# Substitutions in a minibinder against a MobC family relaxosome protein

The target was a MobC family plasmid mobilization relaxosome protein from Ruminococcus sp.

Target sequence: MPMAKDTVERKIYFDRKEWNEVCRRAEITGKKPNKFVREMAVFGEVKYYDISAYLSLVYDLRSIGENVNQIAKVANSTKSVYEKDVMDLKTELKKLEGVFENYFKELEYVPIE

Starting binder sequence: MIELIEELIEEIIELLELMEEGAPASEIKRQARIILELIPIIEAEADEEIRRERRGRGGRRHQ

Here is the predicted structure of the unmutated complex.
Amino acid sequence: MPMAKDTVERKIYFDRKEWNEVCRRAEITGKKPNKFVREMAVFGEVKYYDISAYLSLVYDLRSIGENVNQIAKVANSTKSVYEKDVMDLKTELKKLEGVFENYFKELEYVPIE
Amino acid sequence: MIELIEELIEEIIELLELMEEGAPASEIKRQARIILELIPIIEAEADEEIRRERRGRGGRRHQ
Repeated sequence: MPMAKDTVERKIYFDRKEWNEVCRRAEITGKKPNKFVREMAVFGEVKYYDISAYLSLVYDLRSIGENVNQIAKVANSTKSVYEKDVMDLKTELKKLEGVFENYFKELEYVPIE
Repeated sequence: MIELIEELIEEIIELLELMEEGAPASEIKRQARIILELIPIIEAEADEEIRRERRGRGGRRHQ
């Protein structure tokens, strides 16, 4: 008796670098790439970034862009103008580093060894 | 995303170093341009993730 499969077919596109990495990870686990992908999708851990992290990032990017644009406009100005712009940019860099460390770096997938 | 944010951080540090060294305006403007071109790339990816989260989970996108 032929077996009816209760399955769903989906097309997923990978760029070449992505597929090479999938294959590399599958080899480490001793699995064929398609089986590896299916098992990771079904049984693996998916990290969901808080939307507030992306909103914080967008806000910081806009502030950094304003500061850098001001620096570009006032290049050739006195050193005192650069000192304030440097301090402002350092402040914005600290904010960006905080968003990165607290929301993106810590929420990344645990690698498969 | 992580790699883009790391690159942006490195480019900002480079701009700060140029300003501290008193580099010529042309070098400062060139470095500023690099940063200003990178920001919209990261912003677009972040905006897409925000839209994805608001729609619920969607499929992956590849170009």

All structures and binding outcomes described here were predicted, and none was measured.

## The hydrophobic faces of the two binder helices

The first mutant changed isoleucine 50 to serine, late in the binder's second helix, where the isoleucine lay against target Ile51, Tyr54 and Leu55. This was predicted to render the binder far less potent. No reliable complex emerged, probably because a small polar side chain could not cover that hydrophobic patch.

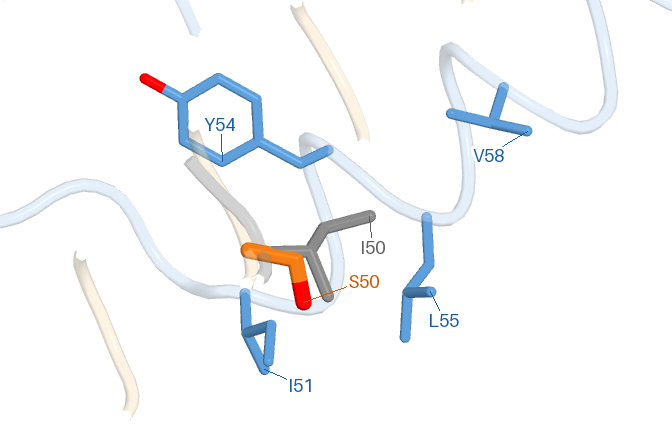
Isoleucine 50 (gray) to serine (orange), overlaid on the earlier pose, with target Ile51, Tyr54, Leu55 and Val58 in blue. The close-ups each come from a single predicted structure, whose polar contacts are dashed; the text goes by what most predictions agree on, which may be fewer bonds.

Returning to the starting design, the next mutant changed isoleucine 42 to arginine and glutamate 43 to leucine. Ile42 had touched target Leu61, while Glu43 met Val58 and formed a salt bridge with Arg62. With both substitutions, the binder was expected to bind much less tightly. Its placement became uncertain, and either the charge near Leu61 or the loss of Arg62's acidic partner could have been responsible.

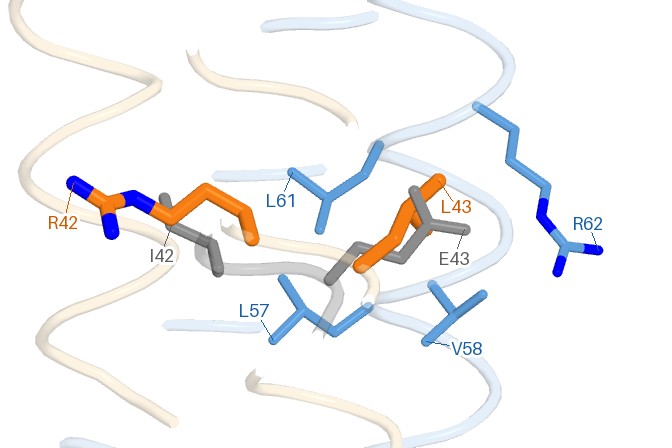
Isoleucine 42 to arginine and glutamate 43 to leucine, overlaid on the earlier pose near target Val58, Leu61 and Arg62.

Leucine 16, in the first helix beside target Val86, Leu89 and Lys90, was changed to isoleucine. Against the target, this made for a worse predicted binder. The binder docked differently, with Ile16 now at target Leu61 and Arg62. The contacts did not explain why so modest a change of shape moved it.

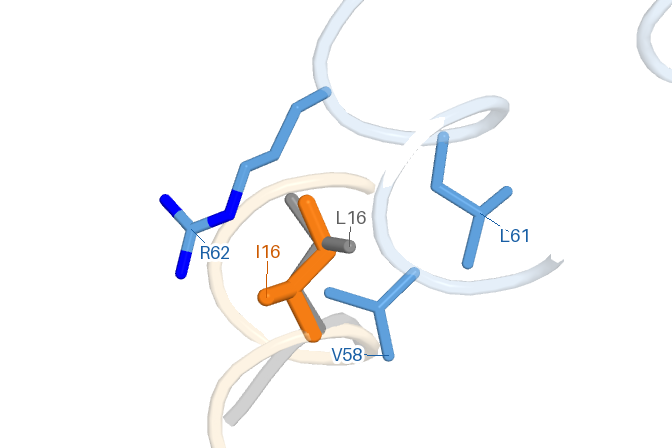
Leucine 16 to isoleucine near target Val58, Leu61 and Arg62, with the old binder overlaid on the new pose.

Isoleucine 12 to glutamate was paired with isoleucine 28 to methionine. Ile12 had nestled among target Ile64, Leu89 and Leu93, and Ile28 in the second helix had touched Tyr82. The changes seemed to hurt predicted binding badly, leaving no dependable pose. Burying a carboxylate among aliphatic side chains was the likelier cause, though neither substitution was tested alone.

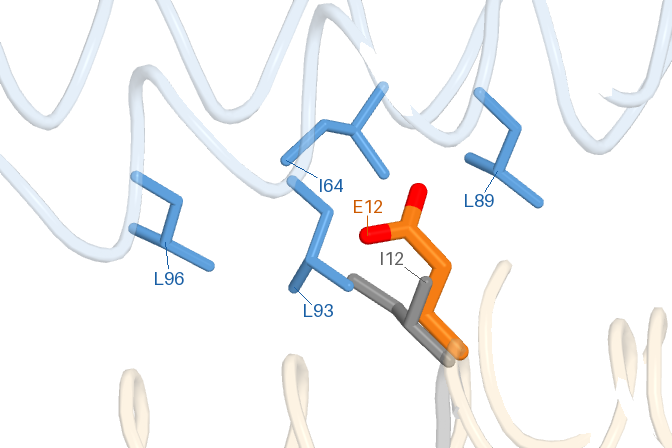
Isoleucine 12 to glutamate, overlaid on the earlier pose near target Ile64, Leu89, Leu93 and Leu96.

Another mutant combined isoleucine 9 to valine with glutamate 49 to proline. Ile9 had contacted target Leu93, Leu96 and Glu97, and Glu49 had rested on Tyr54. The pair rendered the binder less potent in the prediction. In a different pose, Val9 met target Val68 and Asn69, and Pro49 made no consistent contact. The valine may have underfilled its site, or the proline may have disrupted the second helix.

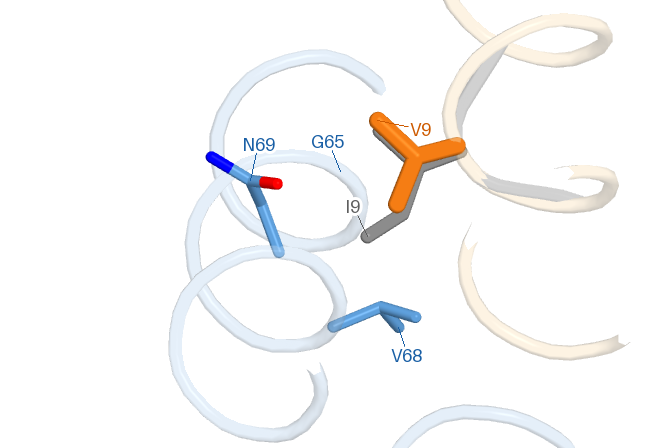
Isoleucine 9 to valine near target Gly65, Val68 and Asn69, with the old binder overlaid on the new pose.

Glutamate 6 to glutamine and isoleucine 35 to methionine altered residues that touched target Phe100 and Val68, respectively. With these substitutions, the binder was expected to bind far less tightly, and it could not be placed with confidence. A flexible methionine may have fitted Val68 less well than a branched residue, but the lost charge at position 6 could also have mattered.

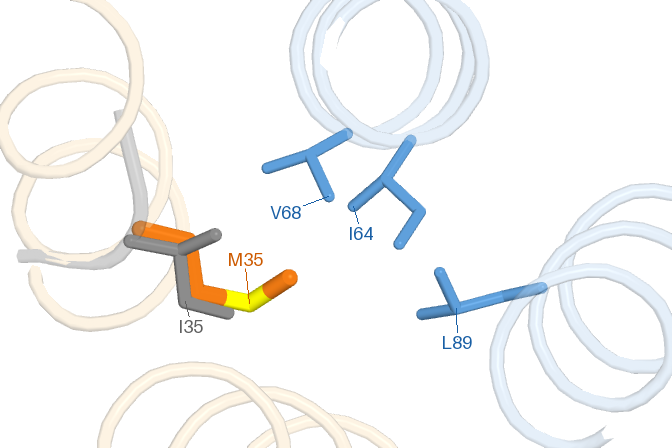
Isoleucine 35 to methionine, overlaid on the earlier pose near target Ile64, Val68 and Leu89.

Alanine 46, which only grazed target Tyr54, Leu57 and Val58, was changed to glycine. This made for a much worse predicted binder, with no well-defined complex. Such light contacts hardly accounted for the loss, so glycine's tendency to destabilize helices was a plausible cause.

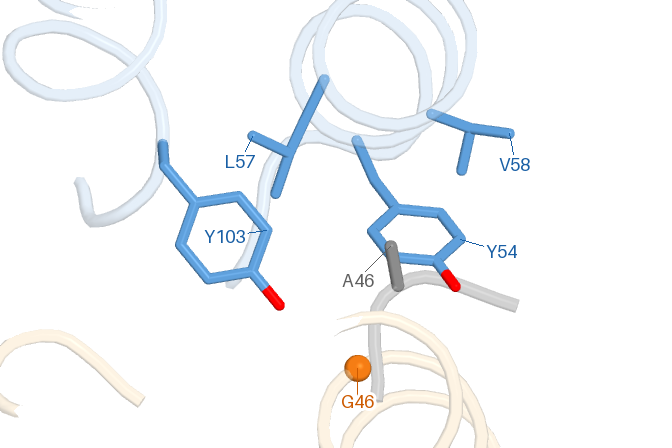
Alanine 46 to glycine near target Tyr54, Leu57, Val58 and Tyr103.

## Around the turn between the helices and along the second helix

Methionine 19 to isoleucine was combined with leucine 36 to isoleucine. Met19 had reached target Ile71, Tyr82, Asp85 and Val86, while Leu36 covered Gly65 and Val68. The changes seemed to hurt predicted binding. The pose shifted, placing Ile19 against target Ile71, Val81 and Val86, and Ile36 against Val68 and Asn69. Binder Leu16 lost target Val86, and binder Glu20 lost its salt bridge to Lys90, so the displacement may have cost more than the new contacts supplied.

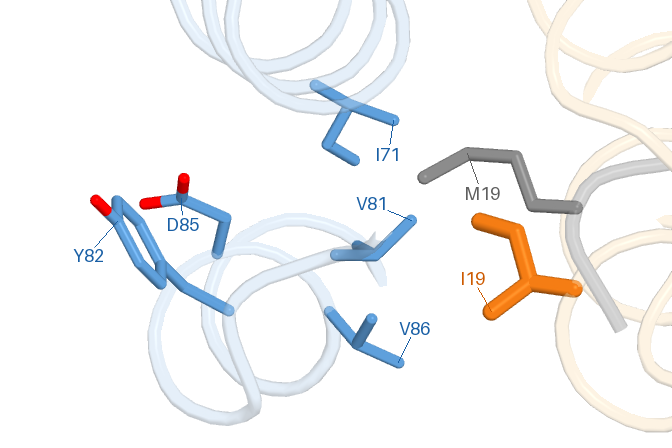
Methionine 19 to isoleucine near target Ile71, Val81, Tyr82, Asp85 and Val86.

The next mutant carried isoleucine 28 to tyrosine, isoleucine 39 to tyrosine and isoleucine 42 to methionine. Ile28 had touched target Tyr82, Ile39 had met Leu61 and Ile64, and Ile42 had shared Leu61. Together, the substitutions were predicted to render the binder far less potent. No credible pose remained, possibly because the aromatic rings crowded a closely fitted surface.

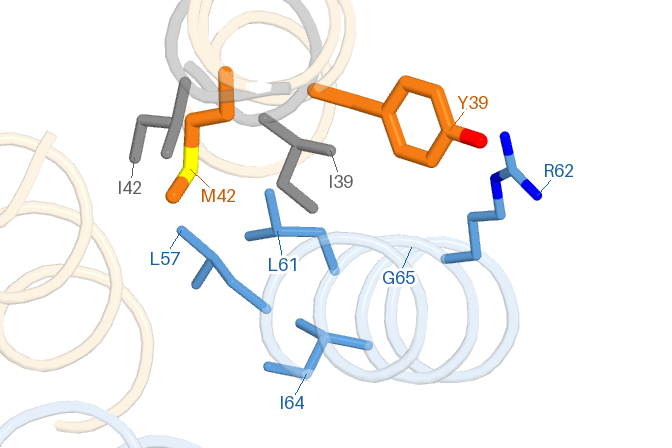
Isoleucine 39 to tyrosine and isoleucine 42 to methionine, overlaid on the earlier pose near target Leu57, Leu61 and Ile64.

Leucine 16 to alanine came with arginine 60 to valine. Leu16 had lain against target Val86, Leu89 and Lys90, whereas Arg60 in the binder's tail had no steady partner. With both, the binder was expected to bind much less tightly. The complex was unresolved, most plausibly because alanine left a gap beside Leu89, although its effect was not isolated.

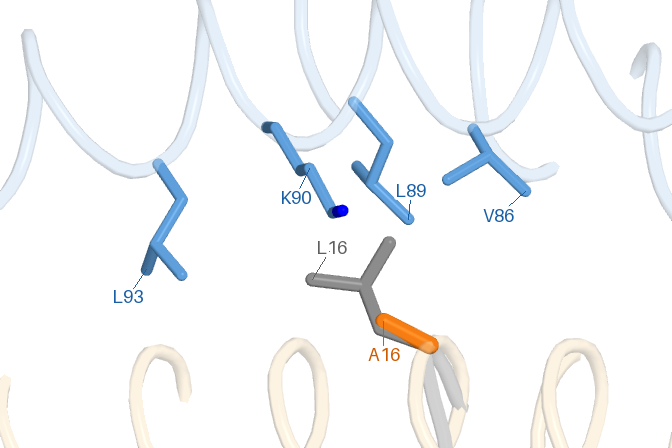
Leucine 16 to alanine, overlaid on the earlier pose near target Val86, Leu89, Lys90 and Leu93.

Aspartate 47, in light contact with target Val58, was changed to leucine. Against the target, this made for a better predicted binder, which replaced the starting sequence as the best design so far. Leu47 settled onto Val58, probably helping by putting a nonpolar group where a charge had bordered a hydrophobic surface. Binder Ala25 gained contact with target Asn76, and Glu43 packed closer to Arg62, while binder Met1 lost target Phe104 and Ile50 lost Ile51.

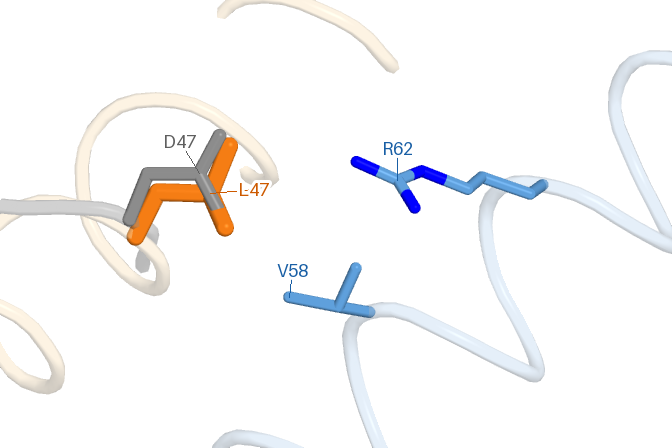
Aspartate 47 to leucine near target Val58 and Arg62.

On the Leu47 design, leucine 16 to isoleucine was combined with lysine 29 to histidine. Leu16 still touched target Val86, Leu89 and Lys90, and Lys29 touched Ala75. The changes seemed to help predicted binding, and both were kept. Ile16 stayed at target Leu89 and Lys90, while His29 met Ala72 and Asn76. Nearby, binder Met19 and Ile28 gained target Val81, with Met19 leaving Tyr82, and Ala25 traded Asn76 for Lys79. A better fit around this target loop may have contributed. Because Ile16 alone had fared worse in the starting design, its effect apparently depended on context, or His29 outweighed it.

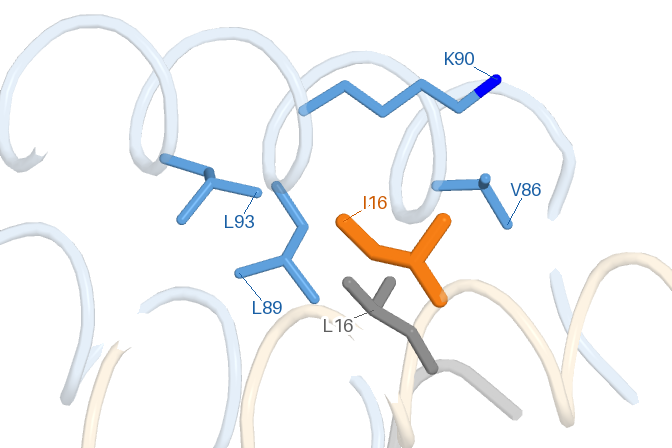
Leucine 16 to isoleucine near target Val86, Leu89, Lys90 and Leu93.

## The rim and the central contacts

Isoleucine 2 to valine, histidine 29 to glutamate and glutamate 53 to methionine were then introduced together. Ile2 had touched target Phe100 and Phe104, His29 had met Ala72 and Asn76, and Glu53 had lain on Ile51. The set was predicted to render the binder more potent, and this mutant became the best design so far. Val2 retained only Phe100, but binder Met1 regained Phe104, and Glu29 retained Asn76. Met53 spanned target Ile51 and Tyr54, plausibly extending the hydrophobic cover, though no substitution could be credited separately.

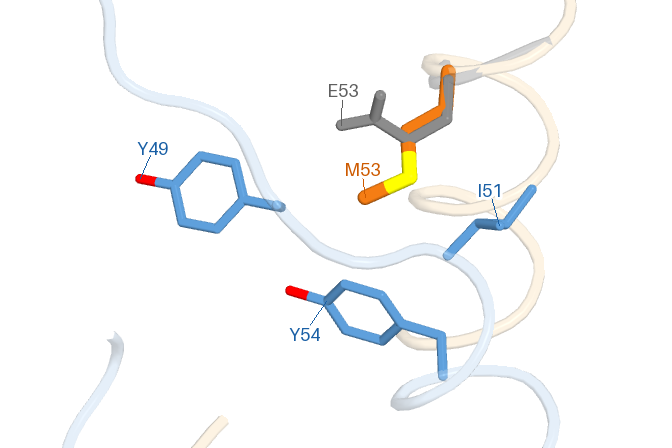
Glutamate 53 to methionine near target Tyr49, Ile51 and Tyr54, with the old binder overlaid on the new pose.

The following mutant changed isoleucine 13 to lysine, isoleucine 35 to valine and glycine 58 to proline. Ile13 had brushed target Leu93 and Glu97, Ile35 sat on Val68, and Gly58 had no regular contact. With these, the binder was expected to bind about as tightly, so none was retained. Lys13 lay along target Leu93 and formed a salt bridge with Glu97, Val35 kept Val68, and Pro58 stayed free. Binder Ile16 gained target Leu93, while Met1 lost Phe104. The new bridge may have been too exposed to add much.

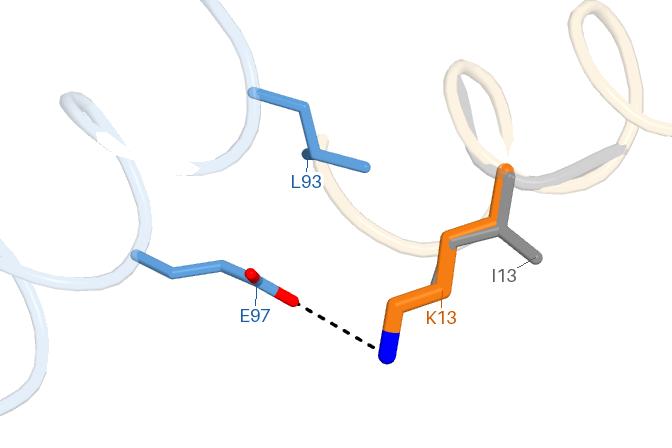
Isoleucine 13 to lysine near target Leu93 and Glu97, with the old binder overlaid on the new pose.

Isoleucine 39 to valine accompanied glycine 58 to proline and glycine 59 to proline. Ile39 had contacted target Leu61 and Ile64, and neither glycine had engaged the target consistently. This made for an essentially unchanged predicted binder and was not carried forward. Val39 kept only Leu61, Pro58 remained unengaged, and Pro59 reached target Tyr49. These small losses and gains may have canceled or mattered little.

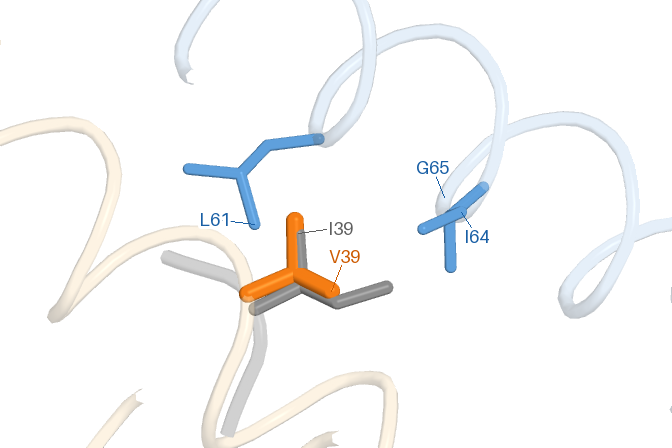
Isoleucine 39 to valine near target Leu61, Ile64 and Gly65.

Glutamine 63, the binder's C-terminal residue, had no steady target contact and was changed to threonine. The change seemed to do nothing to predicted binding and was dropped. Thr63 also stayed off the target, which probably explained the result.

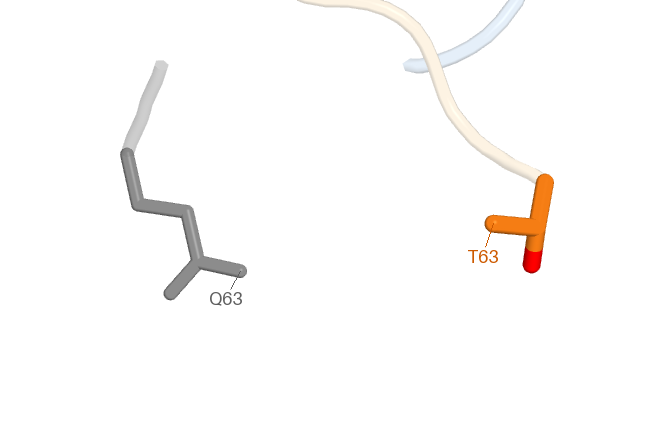
Glutamine 63 to threonine, with the old binder overlaid on the new pose and no target residue close enough to draw.

A further mutant combined isoleucine 35 to valine, leucine 36 to phenylalanine and alanine 46 to leucine. In the best design so far, Ile35 touched target Val68, Leu36 covered Gly65, Val68 and Asn69, and Ala46 met Tyr54. The combination was predicted to render the binder less potent. Val35 and Phe36 kept the same partners, Leu46 added target Leu57 and Val58, and binder Glu29 gained Ala72. However, binder Met1 and Ile5 both lost target Phe104, and Ile5 also lost Leu57. Since Val35 had been tolerated in another mutant, the added bulk at 36 or 46 more likely pushed the first helix away.

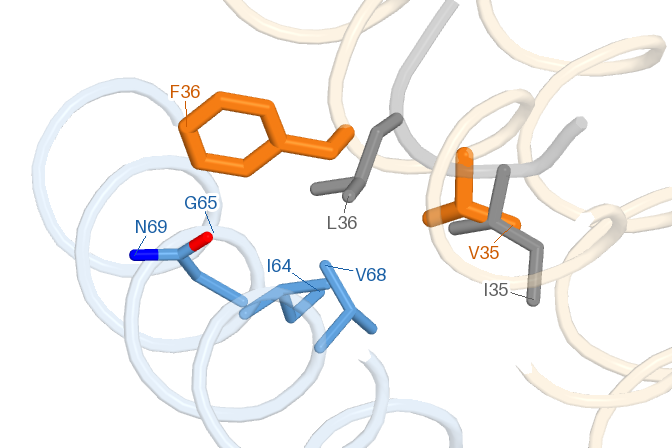
Leucine 36 to phenylalanine and isoleucine 35 to valine near target Ile64, Gly65, Val68 and Asn69.

Arginine 54, by then only skimming target Ile51 and Leu55, was changed to tyrosine. With this substitution, the binder was expected to bind just as tightly, and arginine was kept. Tyr54 of the binder found no stable partner, suggesting that this position lay beyond the useful interface.

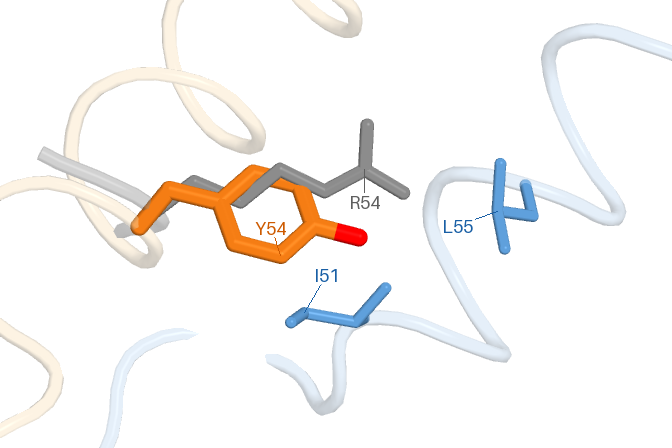
Arginine 54 to tyrosine near target Ile51 and Leu55.

Arginine 33 to glutamate was paired with isoleucine 39 to valine. Arg33 had lightly touched target Asn69 and Ala72, and Ile39 lay on Leu61 and Ile64. Against the target, these made for a largely unchanged predicted binder, and neither was adopted. Glu33 had no lasting contact, and Val39 again held only Leu61. The charge at 33 and the reach from 39 to Ile64 therefore appeared dispensable.

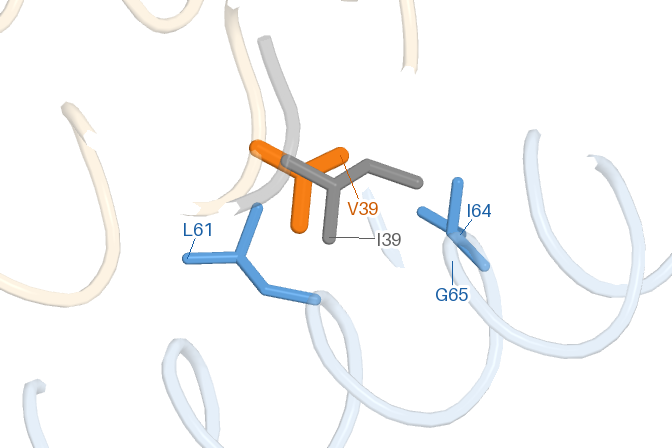
Isoleucine 39 to valine near target Leu61, Ile64 and Gly65.

## The interface as a whole

The best design overall carried isoleucine 2 to valine, leucine 16 to isoleucine, lysine 29 to glutamate, aspartate 47 to leucine and glutamate 53 to methionine. It was predicted to bind far better than the starting design, with a confidently modelled interface.

Final binder sequence: MVELIEELIEEIIELIELMEEGAPASEIERQARIILELIPIIEAEALEEIRRMRRGRGGRRHQ

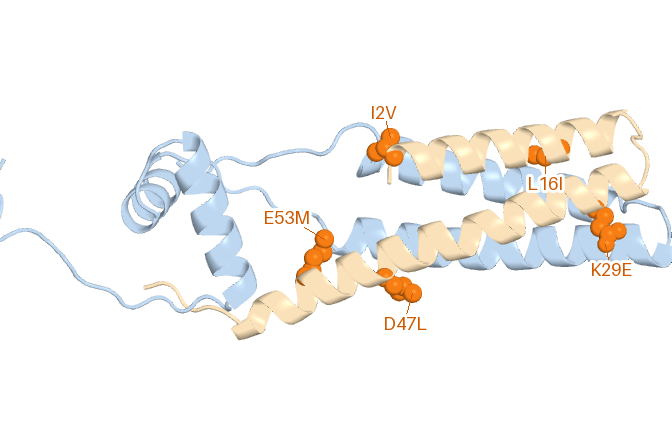
The final complex, with the target pale blue, the binder pale orange and side chains that differ from the start as orange spheres.

The predictions favored a long, mostly aliphatic face on both binder helices. On the first, Ile5, Leu8, Ile9, Ile12, Leu15, Ile16 and Met19 covered a target strip running from Phe104 and Phe100 through Leu96, Leu93 and Leu89 to Val86. On the second, Ile35, Leu36, Ile39 and Ile42 covered target Val68, Gly65, Ile64 and Leu61, with valine apparently tolerated at 35 and 39. Binder Glu20 and Glu43 supplied acidic partners for target Lys90 and Arg62.

The clearest preferences lay opposite target Ile51, Tyr54, Leu55 and Val58, where single substitutions favored leucine over aspartate at binder position 47, isoleucine over serine at 50, and alanine over glycine at 46. Met53 fitted the same hydrophobic pattern, but arrived with other changes.

Mostly on the evidence of combined substitutions, the predictions argued against charges at binder positions 12 and 42, alanine at 16, proline at 49, and bulky residues at 36, 39 or 46. Changes at 33, 54 and the C-terminal tail offered no predicted gain.